Substitutions in a minibinder against an Aeromonas transposase

The starting design is a 72-residue minibinder that lays its first two helices across a helical surface of its target, a transposase from Aeromonas. The target sequence may represent just one domain of that protein.

Starting design: SIMLVVLALIAAMSPEAYEFGREMFELALDEESGITDEEIREEAREFFRRRGMSDEEFERMMDALMNFDPSN

Target: MVQDMPVGPVCNEIAEPLREALAKASATVAEFAQVIIDRYWQEFRRKNQDQRHLPEDRRQLGRYAPNMRRHKANNKIYFVWRNYQPTRKGTRKGRILGVDIKPAKGLHYTEKQFMAYARPWEFSLIVRTERQLAALRELQEGIHKHIVHLAKCERVFEWKQQLEIDKSAIPTTPKLTEINKGEVRKTIAEYEAELSRELEIKTLDNM

Modelled complex:
Amino acid sequence: MVQDMPVGPVCNEIAEPLREALAKASATVAEFAQVIIDRYWQEFRRKNQDQRHLPEDRRQLGRYAPNMRRHKANNKIYFVWRNYQPTRKGTRKGRILGVDIKPAKGLHYTEKQFMAYARPWEFSLIVRTERQLAALRELQEGIHKHIVHLAKCERVFEWKQQLEIDKSAIPTTPKLTEINKGEVRKTIAEYEAELSRELEIKTLDNM
Amino acid sequence: SIMLVVLALIAAMSPEAYEFGREMFELALDEESGITDEEIREEAREFFRRRGMSDEEFERMMDALMNFDPSN
Repeated sequence: MVQDMPVGPVCNEIAEPLREALAKASATVAEFAQVIIDRYWQEFRRKNQDQRHLPEDRRQLGRYAPNMRRHKANNKIYFVWRNYQPTRKGTRKGRILGVDIKPAKGLHYTEKQFMAYARPWEFSLIVRTERQLAALRELQEGIHKHIVHLAKCERVFEWKQQLEIDKSAIPTTPKLTEINKGEVRKTIAEYEAELSRELEIKTLDNM
Repeated sequence: SIMLVVLALIAAMSPEAYEFGREMFELALDEESGITDEEIREEAREFFRRRGMSDEEFERMMDALMNFDPSN
């Protein structure tokens, strides 16, 4: 009988194993996506190296490569494409910062996003790699949505228990009102947009 | 491809399934292997059969994994 536990609502006993399973699934999907990303980078680096003997104006260095991002605040994992072409401003410094590309169709990239500027040698590789990543991206997004939903359910349950405790006490508490007004909860899409802008500024160390 | 998703889901089930799923996943990505989705499915059937899963249970599991819609 669950009544023998002094605290720890029934939700916690069910939620903890579920939370752990979802976290493990998310990590496994990320590891599998990393295999795909590493295979692309192996070919990407090899093709760039094959051209090192050419004059600079004849080199067709790869423009696009996939990357994995993790947002520290919520551990969301993203599989993104990054544009490594030199900007007009960057050519004088000799250091070229990539820019993450936003997907054109919901969570997914289209061939059109790459067609105009992808090198001839990388285009089919991009299309094939994105097809593989897109499948895992959908899965990862769904897992994350469930993780977020479970966390929300746990928080609502804890809040309801605190209300029952507070009702047995005298003082009023406006905390529910402040929580509902104090923080605007972003949709996943809004959050991804903010993260993409932040990542567009930063260089990935794991490249 | 849906089989890559299925293999990732299988790999998440247990430590033993992880090793199997990872091996098959790498094979599926290797163009030289030439392995087909049907061959991967049959390897998965044998993996679970050795662990006591009936063919009926396997088909139900595979149907669930292949019809999994993470967006809904």

Nothing here was measured: every structure and every outcome is a computed prediction.

On the binder's first helix, L4, V5 and L9 rest against target Q132, A135 and L139 respectively, A8 and A11 meet target F32, and A12 meets target A25 and T28. On the second helix, Y18, R22, F25 and L29 together cover target T28, E31, F32, V35, I36 and R39. From the binder's loops, E31 forms a salt bridge with target R128, while F68 and P70 gather around target L139. Each mutant is made from the best design so far and compared with it.

What does L7V do in the binder's first helix?

Result: It is predicted to be damaging, and L7 stays. The leucine only grazes target F32, yet with valine the binder cannot be placed reliably on the target. So slight a contact hardly explains this. Valine branches close to the backbone and suits helices less well than leucine, so the cost may lie in the binder's own fold.

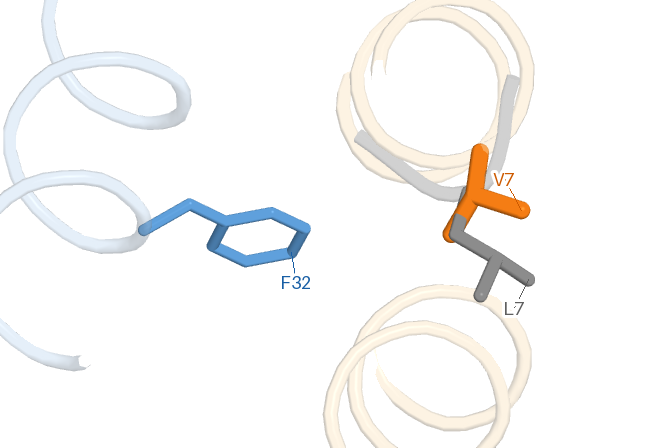
L7V beside target F32, with the old side chain in gray, the new one in orange and the target in blue. Throughout, dashed lines are the polar contacts of just the one model drawn; only those that persist from model to model count as bonds in the text.

How does the design respond to R22M, in the second helix?

Result: This substitution is predicted to be severely damaging and is dropped. Binder R22 lies against target F32 and V35, whereas the mutant has no dependable binding position. Methionine can mimic the greasy stem of arginine but lacks its charged tip, which suggests that nonpolar packing is only part of this residue's job.

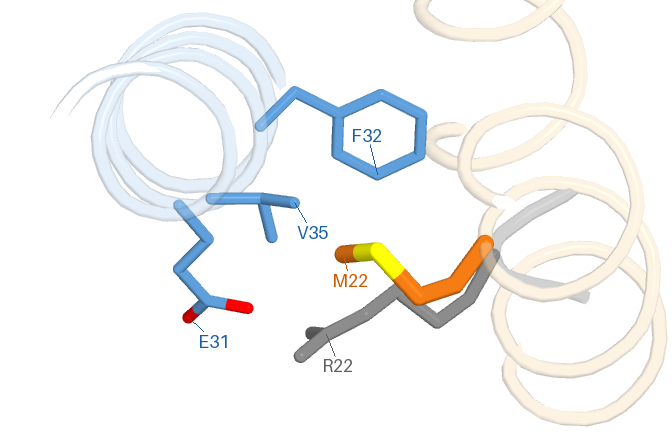
R22M with target E31, F32 and V35.

What follows from D30E, which lengthens an acidic side chain in a binder loop?

Result: The change is predicted to be tolerated, with no real gain or loss, and is not carried forward. Aspartate and glutamate both just brush target R39. The charge is the same, and the extra reach finds no new partner.

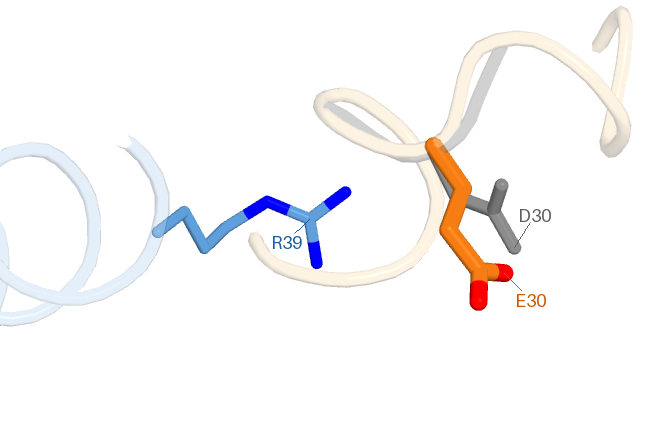
D30E near target R39, with the old binder superimposed on the new pose.

How does S1I/F25V fare, altering the binder's first residue and its second helix?

Result: The pair is predicted to be highly damaging, and neither substitution is kept. Binder S1 has only a glancing contact with target A135, but F25 sits on a hydrophobic patch formed by target F32, V35 and I36. The mutant finds no convincing placement. Trading a broad ring for a short valine is the likelier cause, although this mutant cannot separate the two changes.

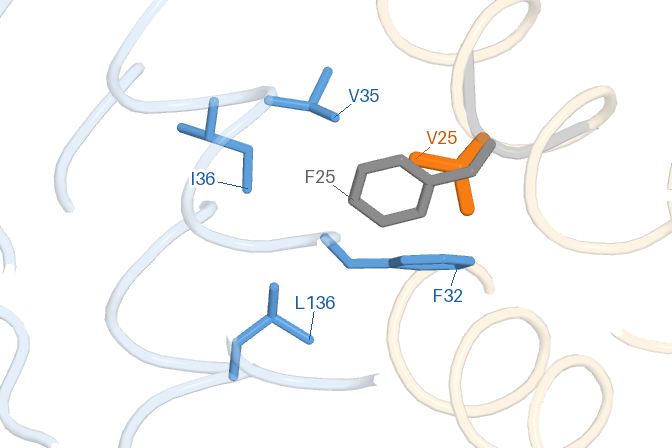
F25V with target F32, V35, I36 and L136, the mutant overlaid on the earlier design's pose.

What is the effect of A8T, on the target-facing side of the first helix?

Result: A8T is predicted to be advantageous, and the mutant becomes the best design so far. Alanine reaches only target F32, while threonine keeps that contact and adds target T28, V29 and L139. The slightly larger side chain appears to fill spare room between target helices. Threonine is a poorer helix former than alanine, but here the added packing seems to outweigh that.

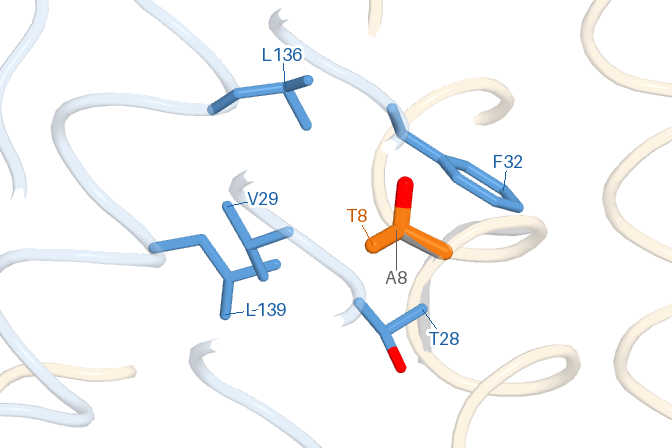
A8T among target T28, V29, F32, L136 and L139.

What happens when E31W puts a large aromatic residue in a binder loop?

Result: The prediction is that it is damaging, so binder E31 remains. Its salt bridge to target R128 disappears, and tryptophan makes no lasting contact in return. Elsewhere, binder P70 trades target E138 for G142. The lost charge pair is the simplest explanation.

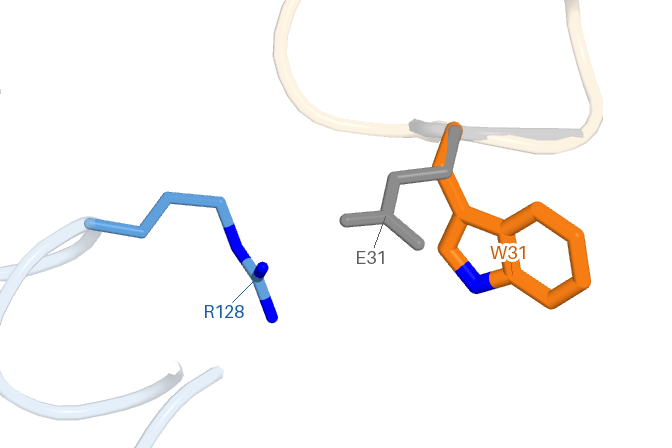
Binder substitution E31W with target R128.

How does E19P, a proline in the second helix, affect the design?

Result: It is predicted to be advantageous and joins A8T in the best design so far. Neither glutamate nor proline is in steady contact with the target, so the contacts do not explain the gain. Proline restricts the backbone and can be accommodated near the start of a helix, so an effect on the binder's own shape is possible.

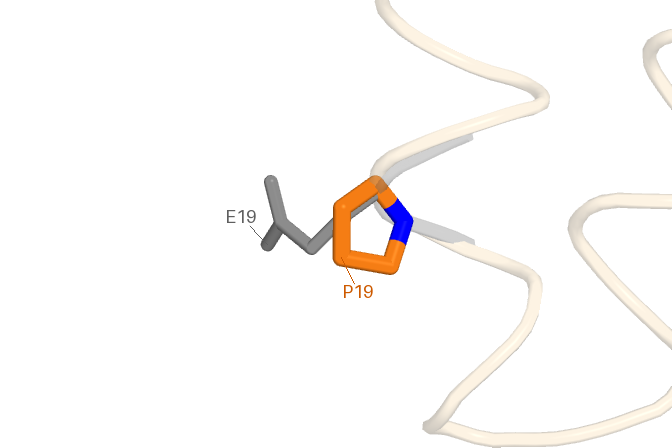
E19P, with no target residue near enough to be drawn.

What comes of changing two second-helix residues at once, with R22M/F25H?

Result: This mutant is predicted to be severely damaging and is set aside. Beforehand, binder R22 leans on target F32, and F25 on target F32, V35, I36 and L136. Afterwards the binder sits differently, and neither new residue holds on to the target. Histidine is smaller and more polar than phenylalanine, probably a poor match for this patch, but R22M was very costly alone, so the share due to F25H is unknown.

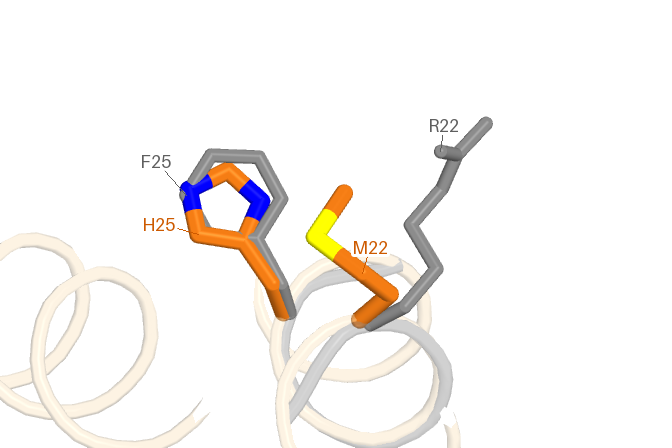
R22M/F25H, with the old binder superimposed on the new pose and no target residue close enough to show.

What about F25Y, which adds a hydroxyl to the binder's ring?

Result: The addition is predicted to be highly damaging, and F25 is retained. Phenylalanine nestles against target F32, V35, I36 and L136, while the tyrosine mutant yields no trustworthy arrangement of the complex. Those nonpolar side chains offer a hydroxyl no hydrogen-bond partner, and there may be no room for it either.

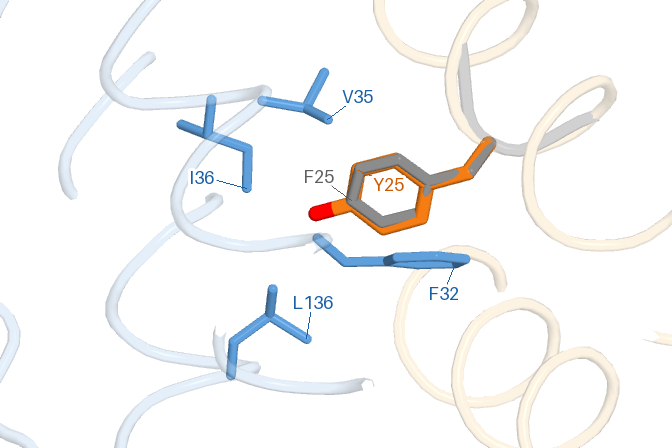
F25Y with target F32, V35, I36 and L136, the mutant placed on the earlier design's pose.

Where does Y18K/G21A, in the second helix, leave the design?

Result: The pair is predicted to be tolerated, leaving things about level, and is not adopted. Binder Y18 lies against target T28, E31 and F32 and hydrogen-bonds to that glutamate, whereas lysine makes only a salt bridge to it. Binder A21 presses on target F32, which glycine scarcely reached. Binder R22 also gains a salt bridge to target E31 and contact with V35, while binder V5 loses target A135. The gains and losses plausibly cancel.

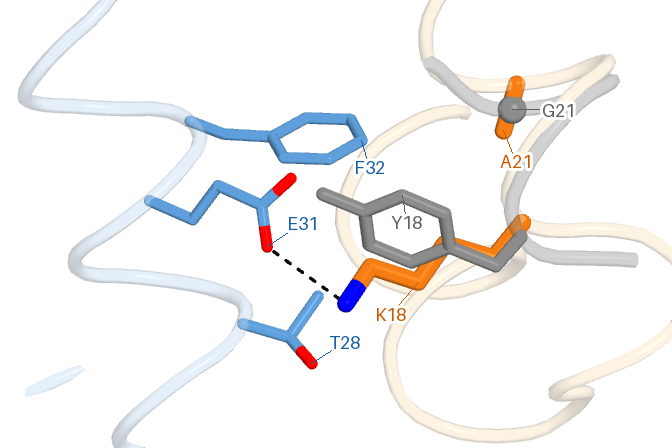
Y18K/G21A with target T28, E31 and F32.

What does F25E do, placing an acidic side chain on the second helix?

Result: It is predicted to be severely damaging and is discarded. Where phenylalanine covered target F32, V35, I36 and L136, the mutant has no well-defined binding position at all. Burying a carboxylate against nonpolar residues strips away its water without supplying a counter-charge, which probably compounds the loss of the ring.

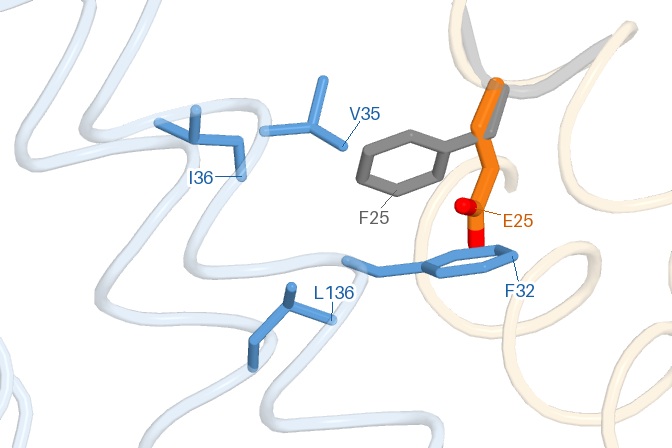
F25E with target F32, V35, I36 and L136, the mutant superimposed on the earlier design's pose.

How does L29M fare at the end of the second helix?

Result: This exchange is predicted to be highly damaging, so L29 stays. Leucine and methionine both contact target I36, R39 and Q132, leaving the result unexplained by the contacts. Perhaps the branched leucine fits more snugly than the more flexible methionine. Having the same neighbours does not guarantee an equally good fit.

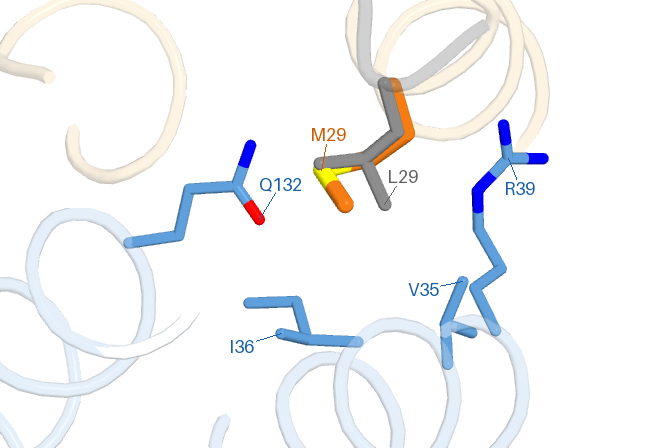
L29M with target V35, I36, R39 and Q132.

What is the outcome of L7W/A12V, which enlarges two residues of the first helix?

Result: Together they are predicted to be damaging, and neither is carried forward. Binder W7 skims target F32 just as leucine did, and V12 meets target A25 and T28 just as alanine did. The extra bulk gains no new partners. Crowding or a less stable helix might be responsible, but the contacts show no cause, and neither substitution can be singled out.

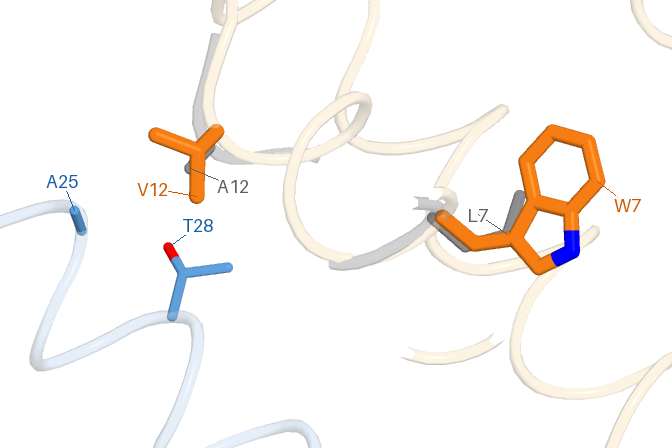
L7W/A12V with target A25 and T28.

What happens with A11G/Y18H, which shrinks a residue on each of the first two helices?

Result: The combination is predicted to be advantageous, and both substitutions join A8T and E19P in the best design so far. Binder A11 rested on target F32, whereas glycine only brushes T28 and F32. Histidine keeps the hydrogen bond to target E31 but gives up tyrosine's packing on target T28, E31 and F32. Meanwhile, binder R22 gains a salt bridge to target E31 and contact with V35, and binder L29 gains a backbone hydrogen bond to target R39. Smaller residues may let the second helix settle more favorably, though the credit cannot be divided between them.

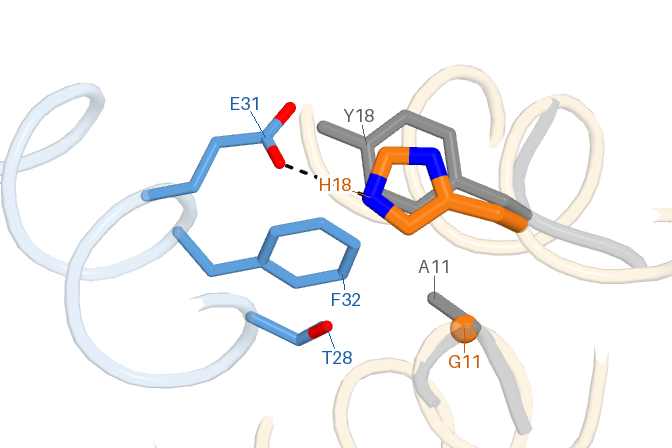
A11G/Y18H with target T28, E31 and F32.

How does the design respond to E43R, a charge reversal in the binder's third helix?

Result: The reversal is predicted to be severely damaging and is not kept. Binder E43 has no persistent contact with the target, yet the mutant cannot be positioned with any certainty. The interface offers no explanation, but arginine may upset charge interactions that support the binder's fold.

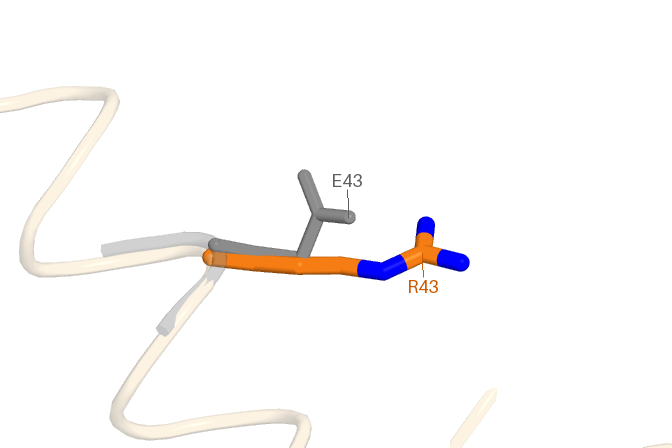
E43R, with the mutant overlaid on the earlier design's pose and no target residue near enough to be drawn.

The best design overall is A8T/A11G/Y18H/E19P. It is predicted to be far better than the starting design, and its interface is modelled with confidence.

Final design: SIMLVVLTLIGAMSPEAHPFGREMFELALDEESGITDEEIREEAREFFRRRGMSDEEFERMMDALMNFDPSN

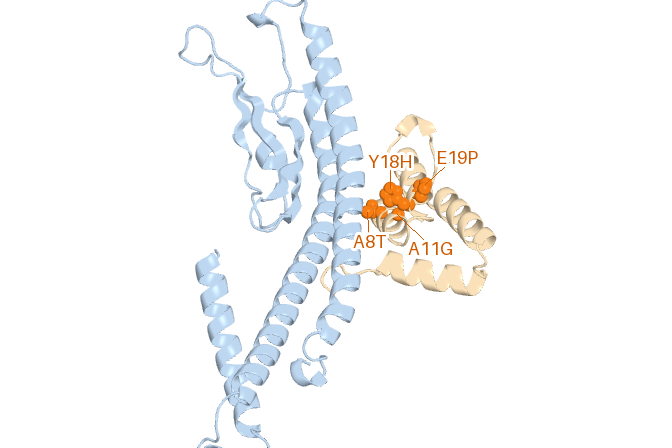
The whole final complex, with the target in pale blue, the binder in pale orange and the side chains that differ from the start as orange spheres.

The predictions favor a binder that covers the target's hydrophobic surface at F32, V35, I36, L136 and L139 with closely fitted side chains. Binder position 25 calls for phenylalanine, position 29 for leucine over methionine, and position 8 for threonine over alanine. Binder L4, V5, L9, A12, F68 and P70 supply the surrounding packing, although none was varied alone.

Around that core, the predictions favor polar partners for the target's charges: arginine at binder position 22 and a hydrogen-bonding residue at 18 for target E31, and glutamate at binder position 31 for target R128. Histidine at 18 is favored in combination with glycine at 11. They argue against polar or charged side chains at 25, methionine at 22, valine at 7 and added bulk at 7 and 12 together. Binder positions without steady target contacts count too, with proline favored at 19 and arginine strongly disfavored at 43.